The target is an Lrp/AsnC family transcriptional regulator from Nitrososphaeria, or possibly one domain of it. Its site is a largely hydrophobic β-sheet face bordered by loops, and the binder is a helical miniprotein of 71 residues.

Target sequence: MPVAYLLITCNAGLDEEVLSKLNELPEVVEANRVSFGPYDIIVKVEADTIERFNQTVGFDIKRIPNITSAVTLIKNIEEPA

Starting binder: DKKALKMLEEFLEDADENSVYGIVARLYVKLLKKEMTIDEVVKELKKFAEKAKSPNQRAFLYDEAATLQNN

Predicted structure:
Amino acid sequence: MPVAYLLITCNAGLDEEVLSKLNELPEVVEANRVSFGPYDIIVKVEADTIERFNQTVGFDIKRIPNITSAVTLIKNIEEPA
Amino acid sequence: DKKALKMLEEFLEDADENSVYGIVARLYVKLLKKEMTIDEVVKELKKFAEKAKSPNQRAFLYDEAATLQNN
């Protein structure tokens, strides 16, 4: 079961809207505010299949308005070469 | 906050200690616990980047250090 954590930066003052949209996604199992560096939200994604995982992390989250950046920490998968 | 710390600690439970994702998560846990400052984390990220196994891992760590340094 693929799992990832994302650290998300939002446009100023819009982290509540982003958080609400994240919680609408079925593979987002937890999303909480953070306050270190540029990051506003940490998100945990769990999916049953690689296809659902890639859809959520690669597309559904990225299309949420007001996200300015996202850094993905992927569990148990080799880092980029 | 405490929920964010819990989430990072969950990530670390079975992460490879030598992975760049594990390195970043461990440093951010220390930052959230106020055991390190942003400046100290930036310096450590750069040290790990110099030891990186591949150019992509090095770039990831340097990019994260720059992101923190500019905020």

Initially, binder helix 1 lies against target Y5, I42 and K44, helix 2 spans target L73 and F36, and helix 4 reaches target P38, Y39 and V71. All structures and binding effects are predictions and may be mistaken. Each mutant is built on the current lead, at first the starting binder.

## M7S/E10D/V20I

Carrying M7S/E10D/V20I, the binder is predicted to be impaired in binding, and the lead stands. Binder M7 covers target Y5, E30, N32 and I42–K44, whereas serine reaches only Y5. The shorter aspartate loses the salt bridge to target K44. These losses plausibly outweigh the new isoleucine's packing on target E79 and P80.

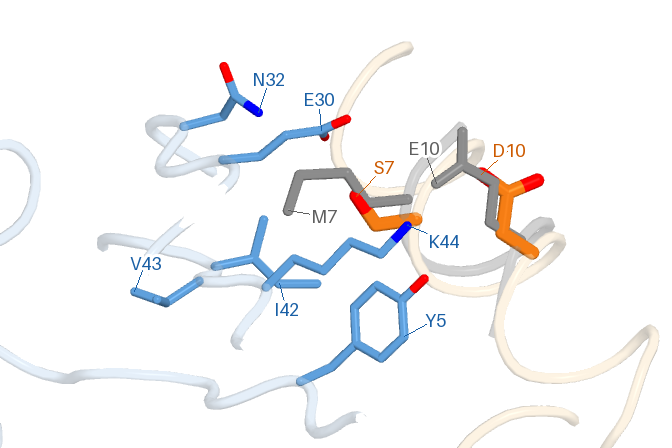
M7S and E10D near target Y5, I42 and K44, with old side chains gray, new ones orange and target residues blue. Each close-up shows one of several predicted models, with close polar atoms joined by dashes; the discussion ignores those that don't recur across predictions.

## K3L/Y21V/L32W

Relative to the current lead, K3L/Y21V/L32W is expected to bind worse and is dropped. Valine keeps target L73 but loses I74. Tryptophan lies on target V34 instead of F36, which binder Y28 also leaves, so reduced cover of that aromatic ring may contribute.

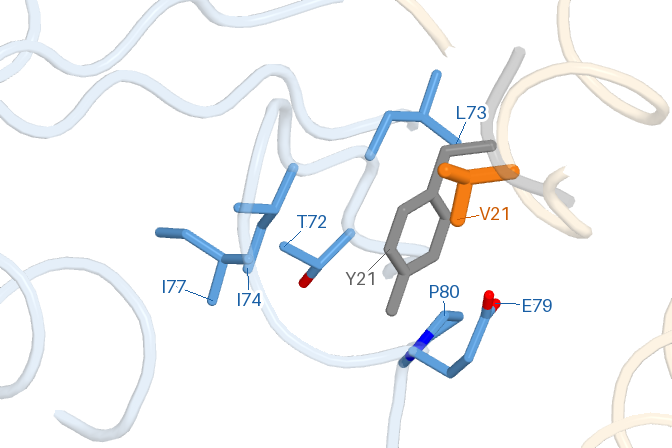
Y21V beside target L73 and I74.

## E9Q/F11L/E13K/N71S

Next to the current lead, the E9Q/F11L/E13K/N71S variant binds better in the model and replaces it. Leucine retains target Y5 and L73 while releasing I74 and K75, and serine adds target G37 to P38. Binder S19, V20 and Y21 gain contacts with target I77 or E78. Glutamine and lysine contribute little direct contact, and no single mutation can be credited.

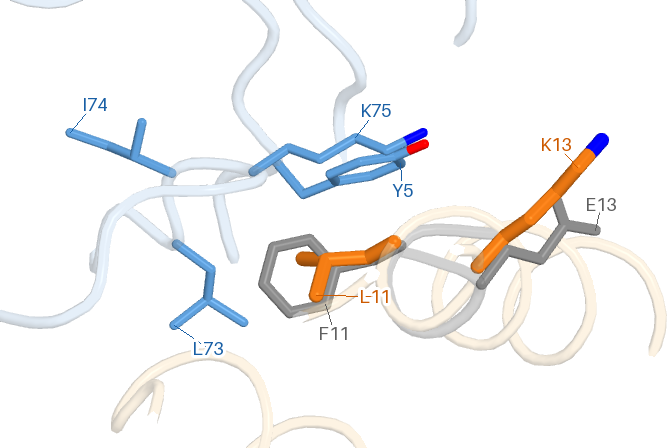
F11L and E13K with target Y5, L73, I74 and K75.

## K6R/G22A/V24I

K6R/G22A/V24I is a predicted gain for binding and becomes the lead. The long arginine forms a salt bridge with target E30, which lysine did not. Isoleucine keeps the packing on target L73, while alanine, without steady target contact, may stabilize helix 2. Binder K13 also gains a backbone hydrogen bond to target K75.

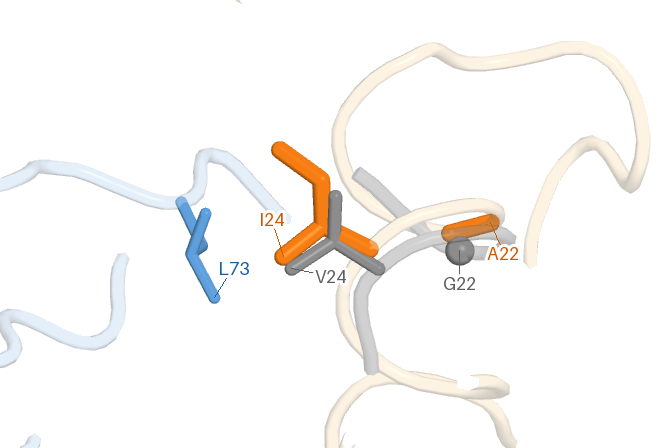
V24I and G22A, shown with target L73.

## D1N/L11F/L31V/T67S

With D1N/L11F/L31V/T67S, predicted binding is greatly impaired, and the lead is kept. Phenylalanine regains target I74 and K75, but the backbone bond from binder K13 disappears. The smaller valine and serine only graze target F36 and P38, respectively, which may loosen the hold on that loop.

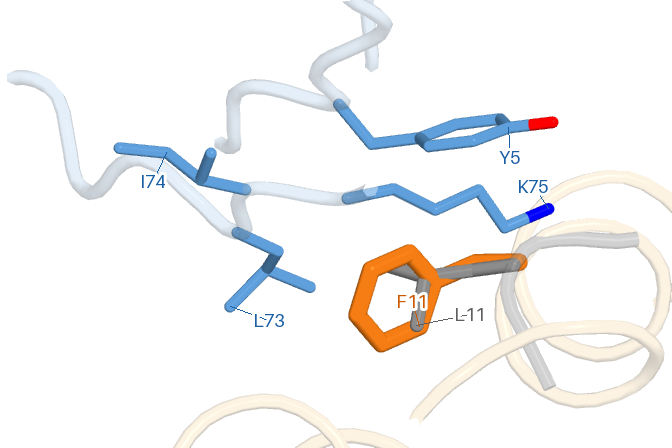
L11F against target Y5 and L73–K75.

## M7Y/E10D/L11W

Relative to the current lead, M7Y/E10D/L11W is expected to bind far worse and is discarded. Tyrosine hydrogen-bonds to target E30 and N32 but loses V43 and K44, and aspartate again gives up the K44 salt bridge. Tryptophan adds bonds to the target backbone, yet two bulky rings may prevent helix 1 from seating closely.

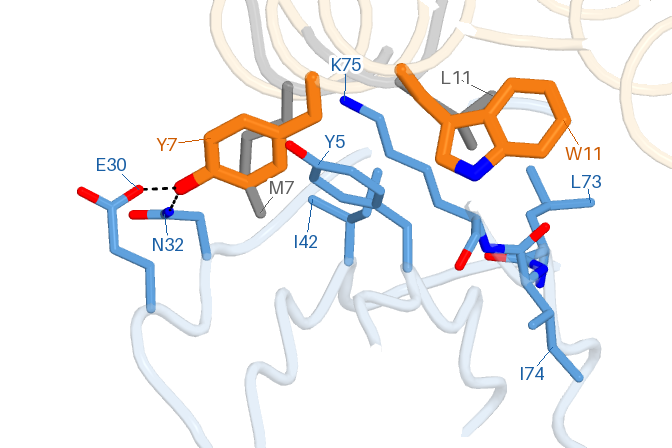
M7Y and L11W near target Y5, E30, N32 and L73.

## D1E/K13R/L68Q

The D1E/K13R/L68Q variant binds far worse than the lead in the model and is set aside. Glutamate loses the hydrogen bond to the backbone of target S35. Arginine loses the backbone bond to target K75 and brings positive charge near it, a possible repulsion. Glutamine, like leucine, only brushes the loop around target P38.

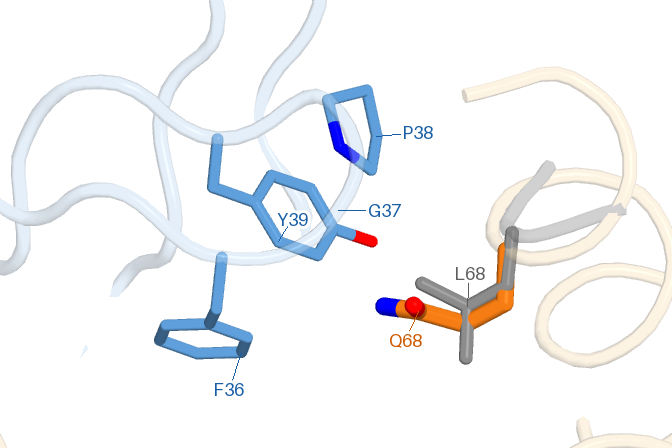
L68Q beside target F36–Y39.

## L11M/Y21I/E64D

L11M/Y21I/E64D is a large predicted loss for binding, leaving the lead unchanged. Methionine adds target I74, isoleucine loses target T72, and aspartate keeps the hydrogen bond to target Y39 without the packing. Binder E10 and K13 both lose their backbone bonds to target K75, suggesting a disturbed end of helix 1.

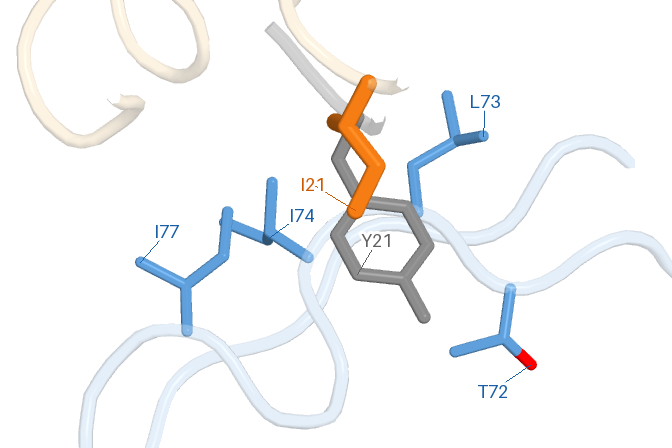
Y21I with target T72, L73 and I74.

## L11I/F60Y/L68V

Carrying L11I/F60Y/L68V, the binder is predicted to be severely impaired, so the lead remains. Isoleucine packs much as leucine did, and valine stays peripheral. Tyrosine trades packing on target V71 and L73 for a hydrogen bond to the T72 backbone, probably a poor exchange on a hydrophobic patch.

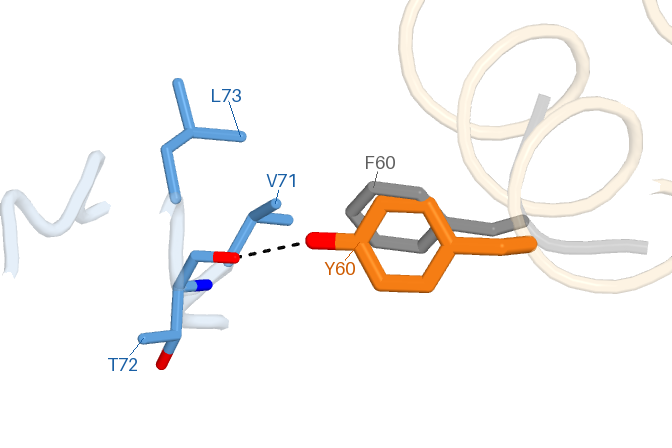
F60Y over target V71–L73.

## E10I/Y21W/E64I

Relative to the current lead, E10I/Y21W/E64I is expected to bind far worse and is not retained. No reliable pose emerges, so its contacts are unknown. Chemically, the isoleucines cannot reproduce the glutamates' polar bonds to target Y5, K44 and Y39.

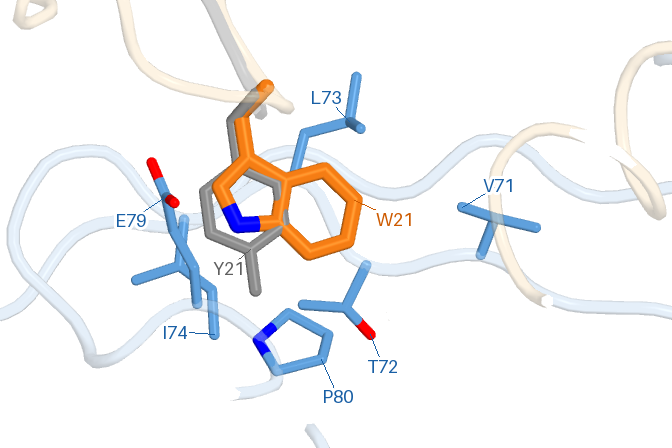
Y21W with target T72, L73 and I74.

## L11I/Y28M/S71L

Next to the current lead, the L11I/Y28M/S71L variant binds far worse in the model and is dropped. Binder Y28 spans target L7 and F36, whereas methionine meets only Y39, suggesting that a broad ring fits better. Leucine at position 71 loses target G37, while isoleucine preserves the packing at position 11.

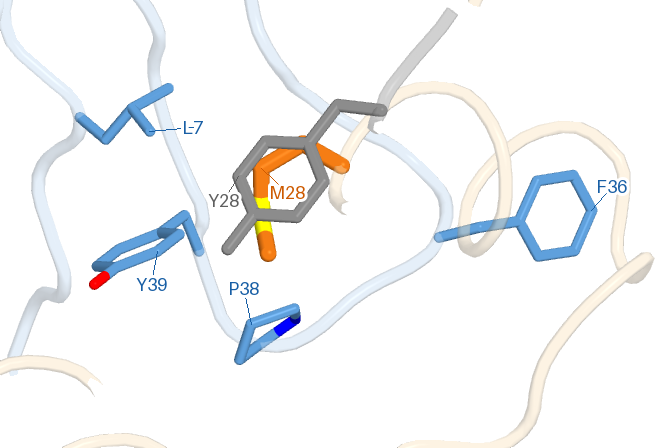
Y28M among target L7, F36 and Y39.

## L11E/Y21W/T67L

L11E/Y21W/T67L is a predicted loss for binding, and the lead stands. Glutamate leaves target L73 and forms salt bridges with K44 and K75. Tryptophan exchanges target T72 and I74 for Y5 and K75, and leucine only skims P38. The new ion pairs may not repay the rearranged hydrophobic packing.

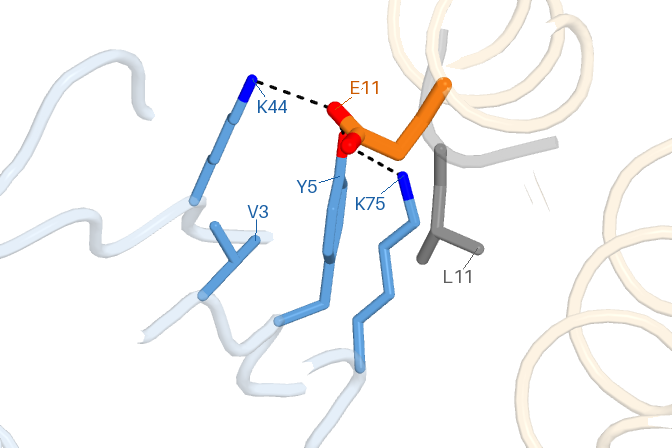
L11E near target Y5, K44 and K75, with the old binder laid onto the new pose.

## M36L/E40D/Q57A

With M36L/E40D/Q57A, the binder is predicted to be improved and becomes the lead. None of these positions holds a steady target contact before or after. Binder Y28 gains target Y39, but that also occurs in losing mutants, so the contacts do not explain the result.

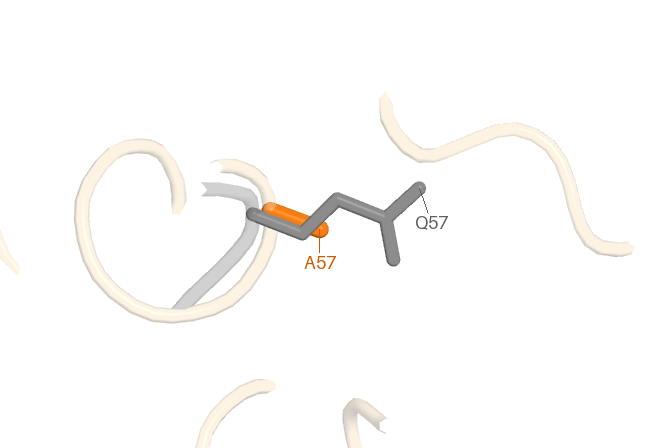
Q57A, with no target residue close enough to draw.

## R6K/L11F/S71N

Relative to the current lead, R6K/L11F/S71N is expected to bind far worse and is discarded. These reversions remove the salt bridge to target E30 and return a ring to position 11. Binder E10 loses its bonds to target Y5 and K44, which asparagine's new hydrogen bond to target G37 apparently cannot offset.

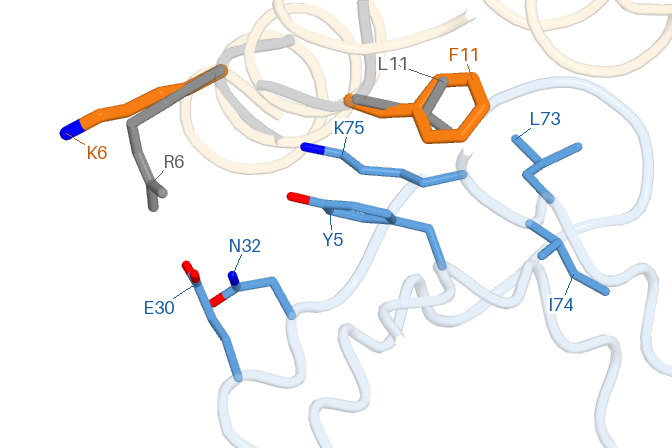
L11F and R6K with target Y5, E30 and K75.

## K3F/M7L/Y21S/L32F

The K3F/M7L/Y21S/L32F variant binds far worse than the lead in the model and is set aside. Branched leucine misses target N32, V43 and K44, all reached by methionine. Serine bonds to the backbone of target I74 but packs only on L73. Phenylalanine keeps target N32 at position 3 and scarcely meets F36 at position 32. Thinner packing is a likely cause.

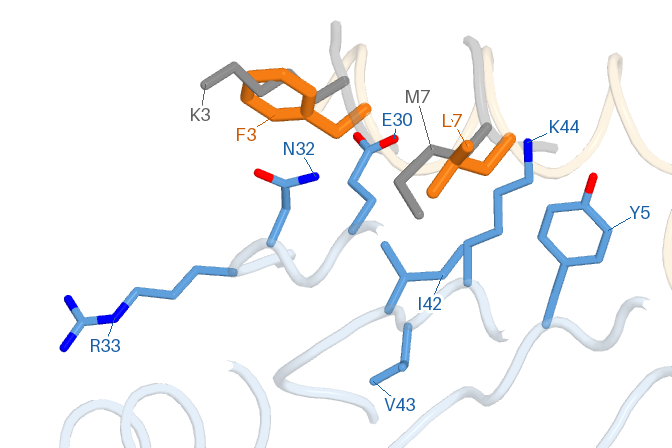
M7L and K3F near target N32, I42 and K44.

## E10D/L11F/E64T

E10D/L11F/E64T is a large predicted loss for binding, and the lead is kept. Aspartate loses the bonds to target Y5, K44 and K75, and threonine loses target Y39, both presumably for lack of reach. With phenylalanine at position 11, binder K13 again loses its backbone bond to target K75.

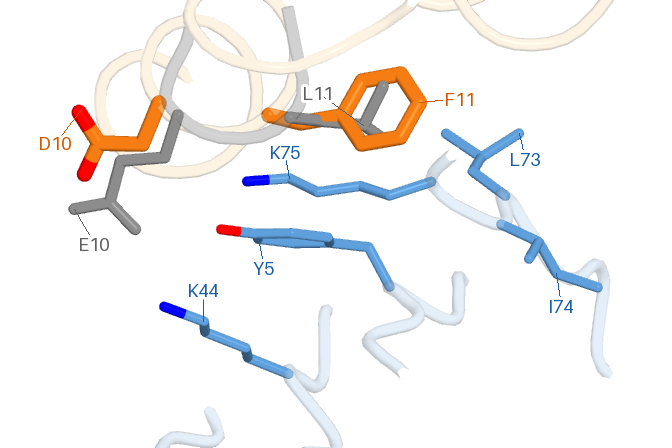
L11F and E10D beside target Y5, K44 and K75.

## E17P/F48H/N56F

Carrying E17P/F48H/N56F, the binder is predicted to be improved and takes the lead. Binder N56 had no steady contact in the preceding lead, whereas phenylalanine packs on target E79 and P80. Binder V20 and Y21 also engage target E79. The ring may secure this terminal segment, although proline and histidine could contribute indirectly.

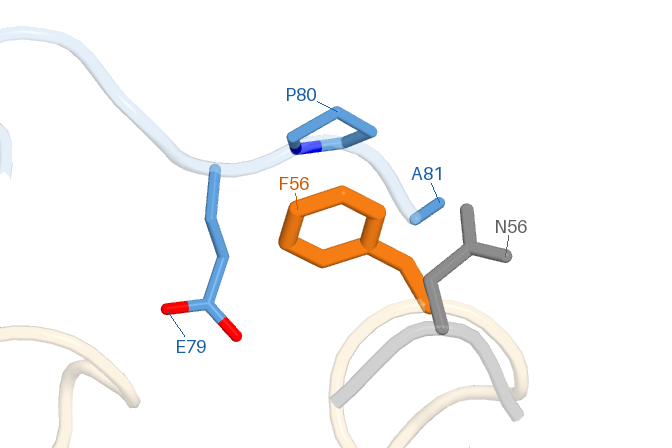
N56F with target E79, P80 and A81.

## What the target favors

This last mutant is the best design overall, with a confidently modelled interface and far better predicted binding than the start.

Final binder: DKKALRMLQELLKDADPNSVYAIIARLYVKLLKKELTIDDVVKELKKHAEKAKSPFARAFLYDEAATLQNS

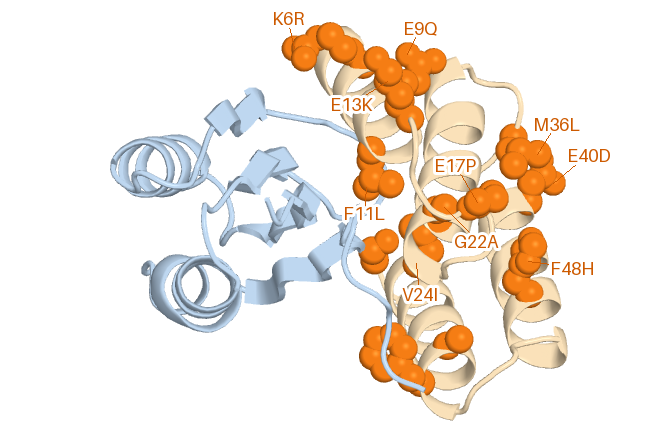
The final complex, with the target pale blue, the binder pale orange and changed side chains as orange spheres.

Because mutations came in groups, individual preferences remain inferences. On the sheet, the predictions favor flexible methionine at binder position 7, across target Y5 and I42, and leucine at 11, against target Y5 and L73. Binder Y21, I24 and F60 complete the cover of target L73. Binder Y28, L31 and L32 enclose target F36, and a ring at 56 suits target P80.

At the rim, the predictions favor long charged side chains: binder R6 for target E30, E10 for target K44 and Y5, and E64 for target Y39. Binder D1 and K13 add hydrogen bonds to target S35 and K75. They disfavor shortening the two glutamates, replacing binder M7, Y21 or Y28, putting an aromatic ring at 11, and trading hydrophobic packing for additional hydrogen bonds.